# Reshaping a minibinder along the edge strands of SecB

The binder covered a long exposed strand of its target, a shorter strand nearby, part of a helix and the C-terminal loop. That target was the preprotein translocase subunit SecB from the Chryseobacterium group, possibly a single domain of it.

Target sequence: MKKIDVNKFDADKLHFLSFKTIEENVSVPEFFNENLINEFDTTNKVDIAFNIEQKLIRAQFDIEVATISANEKEAKTNLKFVFIFKCDNMEELAKAQQKDAAEIDANLGFAVSAISHSTARGILLVKLSDNVFSDFILPIVKPKLPE

Starting binder, 74 residues: GPEYPRIKAENPEELVRKLKEAVQDEGANPFPFGFKVPGVRNPRIKAEIKQRQTRDGKVTSSVEVSVSDEPFSI

In silico complex, binder last:
């Protein structure tokens, strides 16, 4: 409806409170030749939890990258990141209704996801720069356009 | 500005089905969606994004989404 078109999202009211790396592993086979890498397979398990009463949002990224190569065995890396955000106007962007229903503004969800993905991409670039994953860049996730 | 779809569901399973239909398996980021689910007070959205990337940067993607009402603590 037209109220959906009224953008109450305000970037000045969204706060990135904390970041933690809670897991970091790299496994490289003994005779692995990184020049034989053809592709990377990435699995990114994203877990975004909203606490509307406390105005908090937790985003966890569990990222696993594996090489696809002509080597006998593939290299793998796994990193887990946790992001915490606070939204000062959560009550305008998330509404409780009868029976504790929640309605989350799409712009809030997009902002949290986009900031977290971009930050994770940057951290991976730095953390992986000195190993066989040095050419890996976390790909962009295409947003769905409105109809 | 762009208008994102608003998705309504009576339970988490219906929400997941409707989210998947809206994403259409094109690798779209599901988090821009506004949604409303009766009985879900503190939504928790899990997405599994699988991507294959060539060294020259060509990417294919798929996304699976689930939603629950799971409290979290800091």
């Amino acid at each position: 409806m037209k109220k959906i078109d009224v953008n109450k999202f305000d970037a000045d009211k969204l706060h990135f409170l904390s970041f933690k790396t809670i897991e970091e592993n790299v496994s490289v086979p003994e005779f692995f030749n990184e020049n034989l890498i053809n592709e990377f397979d990435t699995t990114n398990k994203v877990d975004i939890a909203f606490n509307i009463e406390q105005k908090l949002i937790r985003a966890q990224f569990d990222i696993e990258v594996a090489t696809i190569s002509a080597n006998e065995k593939e290299a793998k890396t796994n990193l887990k990141f946790v992001f915490i955000f606070k939204c000062d106007n959560m009550e305008e962007l998330a509404k409780a209704q009868q029976k504790d229903a929640a309605e989350i503004d799409a712009n809030l969800g997009f902002a949290v996801s986009a900031i977290s993905h971009s930050t994770a991409r940057g951290i991976l670039l730095v953390k992986l720069s000195d190993n066989v994953f040095s050419d890996f860049i976390l790909p962009i996730v295409k947003p769905k356009l409105p109809e | 500005g762009p208008e994102y779809p608003r998705i309504k569901a009576e339970n988490p399973e219906e929400l997941v089905r409707k989210l998947k239909e809206a994403v259409q398996d094109e690798g779209a980021n599901p988090f821009p969606f506004g949604f409303k689910v009766p009985g879900v007070r503190n939504p928790r959205i899990k997405a599994e994004i699988k991507q294959r990337q060539t060294r020259d940067g060509k990417v294919t993607s798929s996304v699976e989404v689930s939603v629950s009402d799971e409290p979290f603590s800091i």

Binder residues 43 to 55 paired backbone to backbone with target residues 38 to 50, while the binder's second strand paired with target A102 and I104. All structures and effects on binding described here came from a structure prediction model, and none from a laboratory experiment.

Each design was made from, and compared with, the baseline: the best design up to that point. Residues belong to the binder unless marked as the target's.

## 1. Y4F + R41E

By the model, Y4F + R41E left the binder about as likely to bind. In the N-terminal loop, F4 kept the tyrosine's contact with target A106 and added target N107 and F110. E41, in another loop, gave up the arginine's contact with target D100. Gain and loss may have cancelled, and neither substitution was kept.

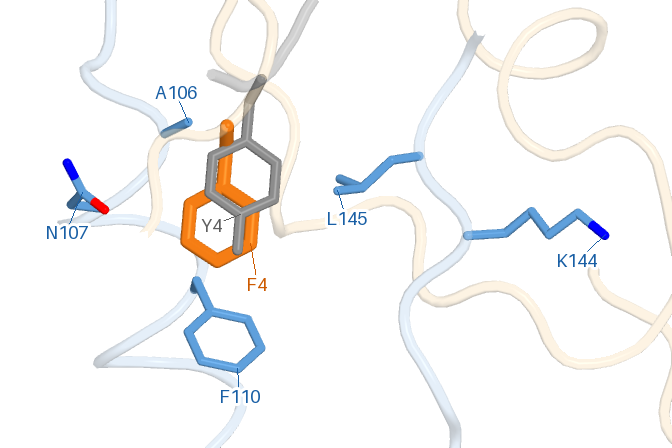
Y4F, with the old side chain gray, the new one orange, and target residues including A106, N107 and F110 blue. Here and below, any dashes link polar atoms that lie close in one sampled model; some don't hold up in repeat predictions, and the text doesn't count them.

## 2. K50R + R55L

K50R + R55L made no real difference to the predicted chance of binding and was dropped. Strand position 50 only grazed the target with either side chain. L55 kept the backbone hydrogen bond to target N38 and lay against target F40, perhaps offsetting the loss of the salt bridge to target D135 and the hydrogen bond to target I37.

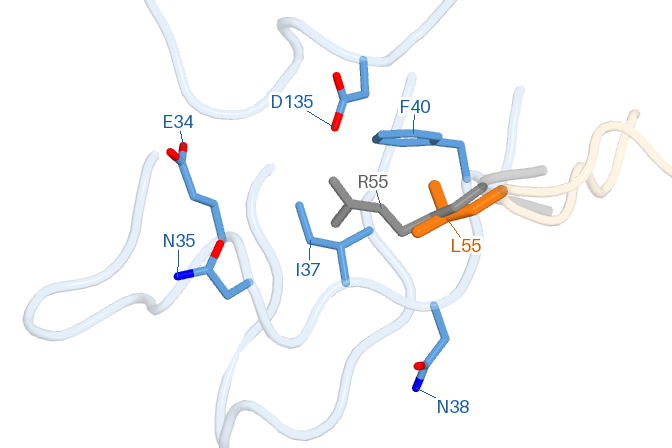
R55L near target I37, N38, F40 and D135.

## 3. R6K + V37E

With R6K + V37E, the model rated binding less likely, so the baseline stood. K6 preserved the salt bridge to target E103, and E37 the backbone bond to target A102, although R52 lost its bridge to target E39. A plausible cost was placing a charge at a strand position suited to a hydrophobic side chain.

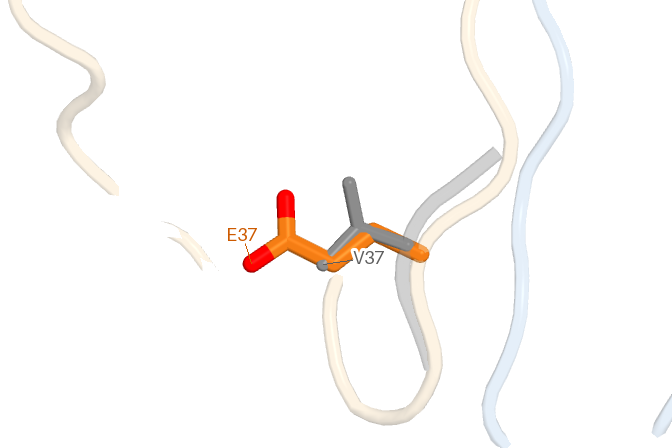
V37E, with no target residue near enough to be drawn.

## 4. R44Y + E48Q

The R44Y + E48Q design was far less likely to bind, by the model, and was discarded. In the long pairing strand, R44 had formed a salt bridge with target D47, and E48 had rested against target T43 and K45. Removing these complementary charges may have been responsible, but the new binder could not be placed reliably enough to read its contacts.

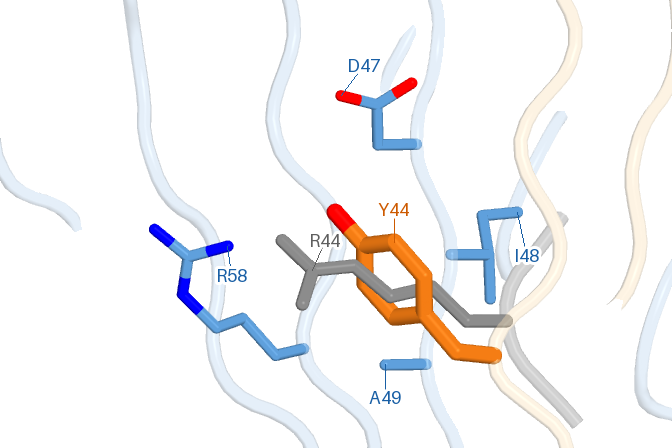
R44Y beside target D47, I48, A49 and R58.

## 5. N29L + K36A

Predicted binding was essentially unchanged by N29L + K36A. Loop residue 29 exchanged hydrogen bonds to target S113 and K142 for contact with target H117 and V141, apparently a fair trade. A36 still touched target E103 but fell short of target Q97. The starting design remained the baseline.

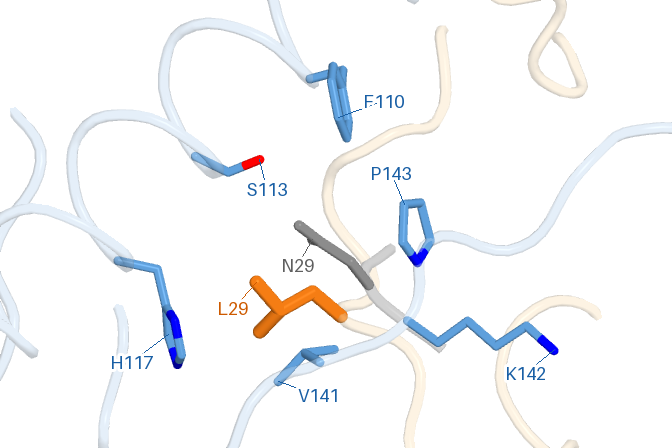
N29L among target S113, H117, V141 and K142.

## 6. A28I + P43I

A28I + P43I lowered the modelled likelihood of binding and was set aside. I28 added contact with target P143, and I43 retained the proline's contacts with target F50, A102 and I104. However, neighboring N42 lost its hydrogen bond to target I52, and R41 left target D100. The rigid proline may have held this loop in shape.

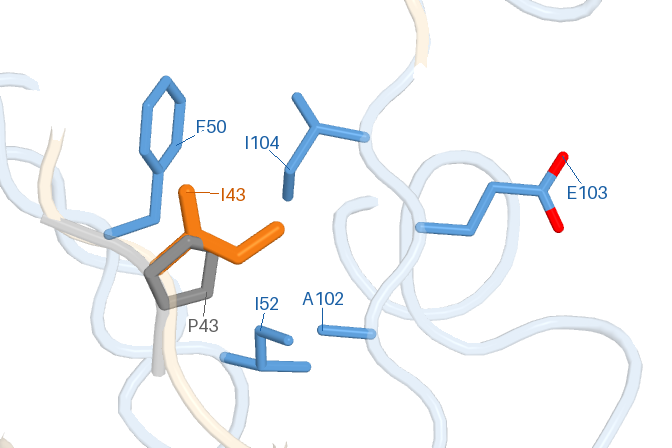
P43I with target F50, I52, A102 and I104.

## 7. P38N + I45L

P38N + I45L made the binder more likely to bind, by the model. L45 kept the backbone bond to target I48, and N38, like the proline, only brushed the target. The contacts did not explain the gain, though leucine may have fitted better, or removing proline may have relaxed the second strand. This design became the baseline.

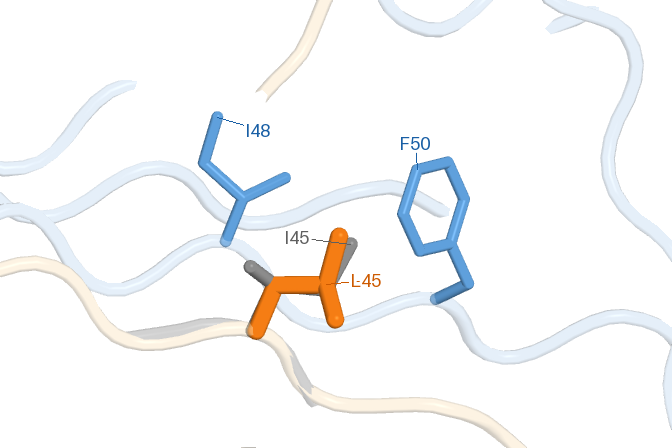
I45L next to target I48 and F50.

## 8. E3M + R44K

The model found E3M + R44K about as likely to bind as the new baseline, which stayed in place. M3 made only glancing contact with target L145, where the glutamate had no steady partner. K44 reproduced the arginine's salt bridge to target D47 and contact with target A49, suggesting that either positive side chain served.

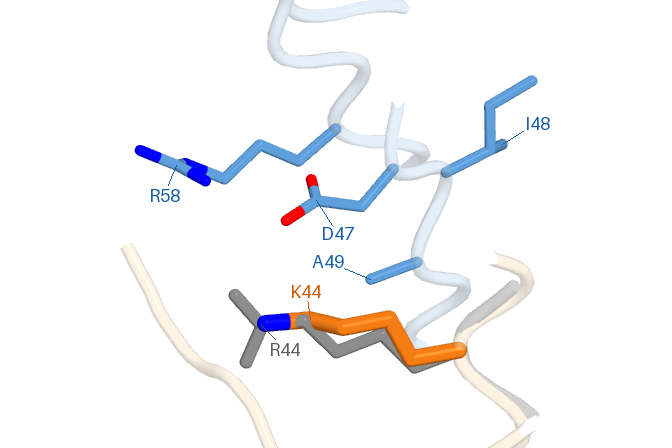
R44K beside target D47, I48, A49 and R58.

## 9. R6E + N29L

After R6E + N29L, the computed prospect of binding was much the same, and neither was retained. E6 replaced the salt bridge to target E103 with a close pairing of like charges. L29 lost the hydrogen bond to target S113 but spread across target F110, A114 and H117. Either the bridge mattered little or the leucine compensated.

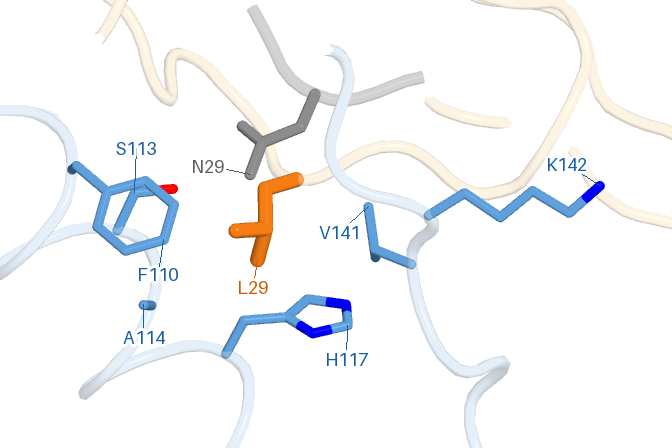
N29L among target F110, S113, A114, H117 and V141.

## 10. K36L + N42M

Binding became less likely in the model with K36L + N42M, leaving the baseline unchanged. L36 still lay against target E103, though without a complementary charge. M42 touched target N51 but lost the asparagine's hydrogen bond to the backbone of target I52, which a methionine side chain cannot replace. Either loss could have contributed.

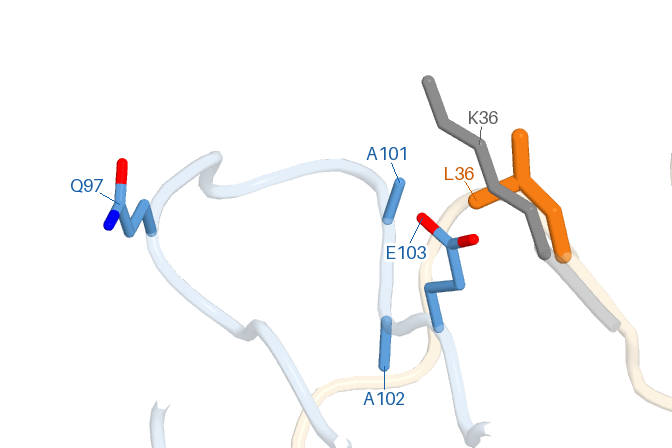
K36L near target Q97, A101, A102 and E103.

## 11. Y4F + V37L

The model judged Y4F + V37L more likely to bind. F4 had no steady target contact, and L37 kept the backbone bond to target A102. Elsewhere, D25 gained a salt bridge to target K142, and N42 settled against target F50 and N51. Since Y4F had brought no evident gain in design 1, the larger hydrophobic residue at 37 was a plausible but unproven cause. Both substitutions were carried forward.

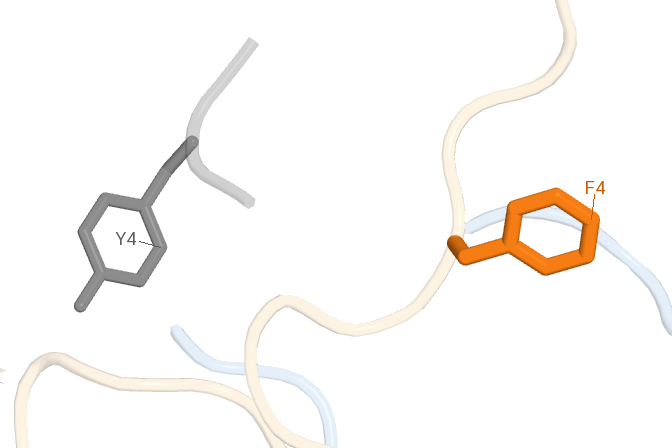
Y4F, with the old binder laid onto the new pose and no target residue close enough to draw.

## 12. R52L + F72S

R52L + F72S scarcely altered the predicted likelihood of binding and was not adopted. L52 still touched target E39 and D41 but could no longer form salt bridges with them. S72 surrendered most of the phenylalanine's contact around target A49, N51 and L56. These interactions appeared dispensable, despite their extent.

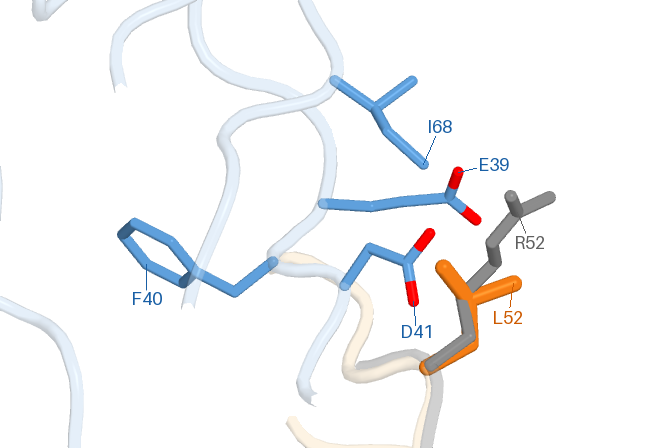
R52L with target E39, F40, D41 and I68.

## 13. L45H + R52K

L45H + R52K left the binder far less likely to bind, by the model, and was rejected. H45 kept the backbone bond to target I48, while K52 kept the bridge to target D41 but not E39. Because design 12 had tolerated losing the charge at 52 altogether, suspicion fell on the polar histidine beside hydrophobic target I48 and F50.

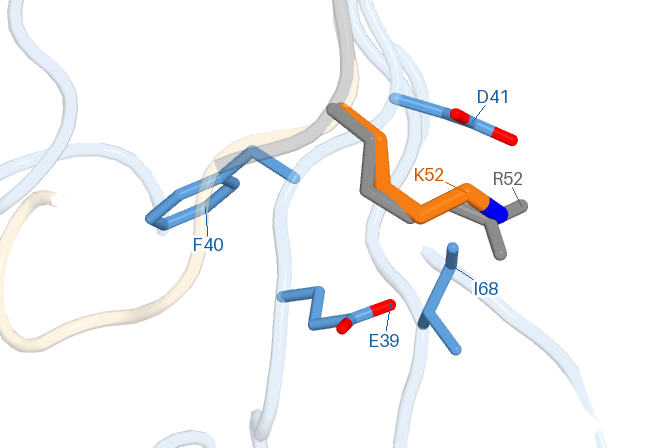
R52K with target E39, F40, D41 and I68.

## 14. K36G + L45F

The modelled chance of binding fell with K36G + L45F, so the baseline held. G36 lost most of the contact with target E103, while F45 maintained backbone pairing with target I48. Glycine may have loosened the second strand, or the aromatic ring may have been too bulky for the leucine's place.

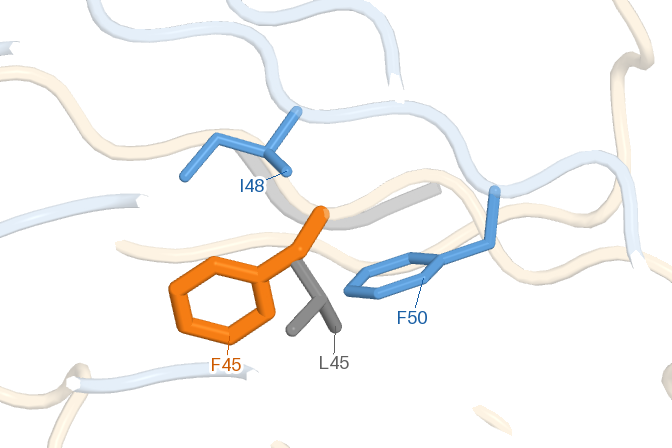
L45F next to target I48 and F50.

## 15. K36A + V40L

By the model, K36A + V40L made binding far less likely, and the pair was dropped. A36 still touched target E103, but L40 lost the valine's backbone bonds to target D100 and A102. As K36A had been tolerated in design 5, the likelier explanation was that leucine displaced the loop from the target's shorter strand.

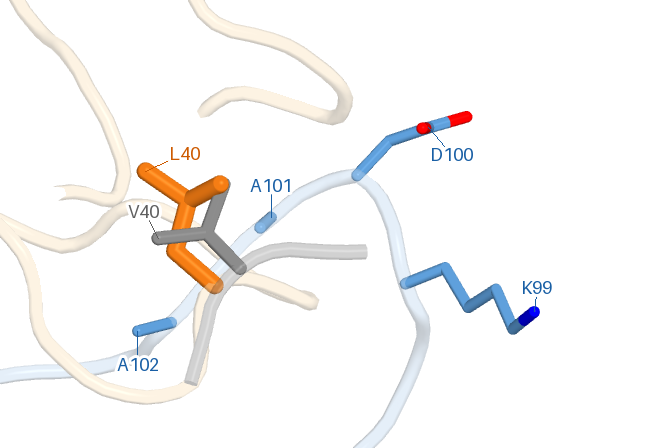
V40L near target K99, D100, A101 and A102.

## 16. N38H + N42D

N38H + N42D was predicted to be less likely to bind and was not kept. H38 made closer contact with target A101, and D42 retained the hydrogen bond to target I52 but left target N51. V40 also lost its backbone bond to target D100. A negative charge near target E53 may have been unfavorable, although the histidine could equally have disturbed the loop.

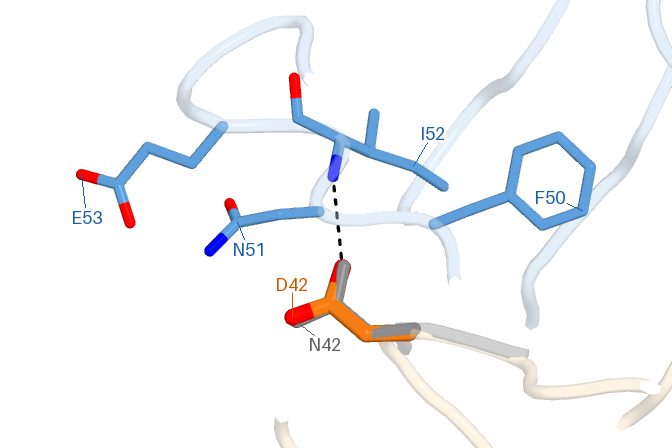
N42D beside target F50, N51, I52 and E53.

## 17. R41K + R44W

The computed likelihood of binding dropped sharply with R41K + R44W, and the baseline remained. K41 lost the salt bridge to target D100. W44 touched target A49 but lost the bridge to target D47. Together with designs 4 and 8, this suggested a need for positive charge at 44, although that position was never changed alone.

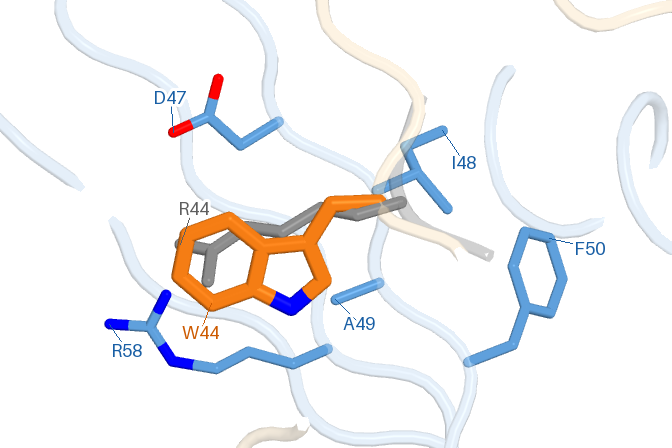
R44W with target D47, A49, F50 and R58.

## 18. A28I + P32S

With A28I + P32S, the binder was more likely to bind, by the model. I28 reached target K144, where alanine had only skimmed the target's loop. S32 kept the proline's contact with target F110, added target P143 and hydrogen-bonded to the backbone of target K144. Nearby, N29 and F31 gained hydrogen bonds to target S113 and F110, respectively, perhaps because removing proline let the loop settle. Both substitutions were kept.

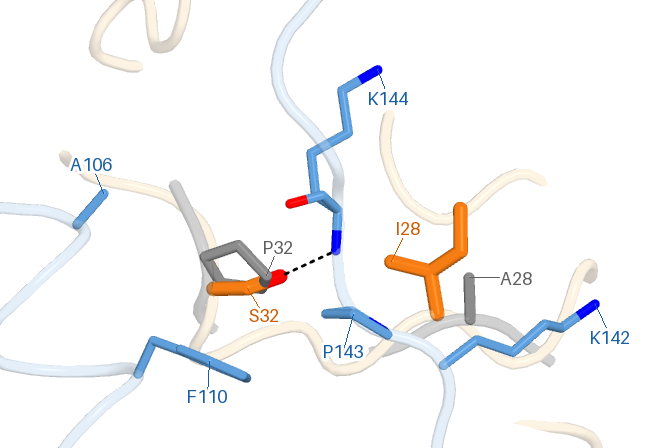
P32S and A28I among target F110, K142, P143 and K144.

## The final design

Design 18 was the best overall, carrying Y4F + A28I + P32S + V37L + P38N + I45L. By the model, it was far more likely to bind than the starting design, and its interface was predicted with confidence.

Final sequence: GPEFPRIKAENPEELVRKLKEAVQDEGINPFSFGFKLNGVRNPRLKAEIKQRQTRDGKVTSSVEVSVSDEPFSI

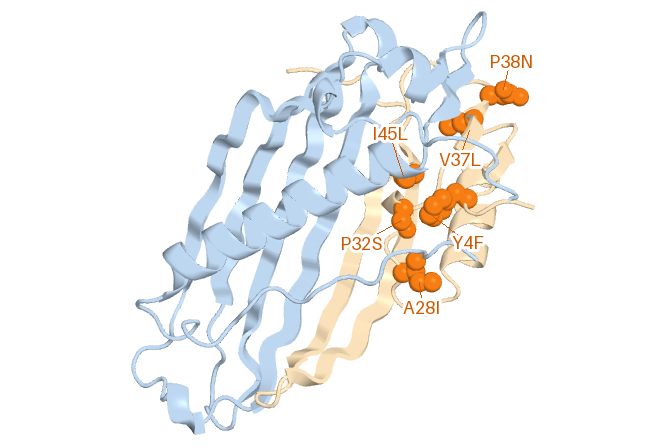
The whole final complex, with the target pale blue, the binder pale orange and side chains that differ from the start as orange spheres.

## What this target wanted from a binder

The predictions favored continuous backbone pairing with target residues 38 to 50, supported by binder residues 35 to 40 pairing with target D100, A102 and I104. On that framework, they favored arginine or lysine at 44 opposite target D47, and leucine at 37 and 45. The connecting loop fared best with V40, N42 and P43, while I28 and a small hydrogen-bonding serine at 32 suited the target's C-terminal loop. Because substitutions came in pairs, these individual preferences remained inferences.

The predictions disfavored designs with aromatic residues at 44, histidine or phenylalanine at 45, negative charge at 37 or 42, or bulkier replacements at 40, 42 and 43. Positions 6, 29, 52, 55 and 72 appeared more forgiving, even when visible contacts disappeared. The favored binder preserved its strand pairing, the shape of the connecting loop and a positive charge facing target D47.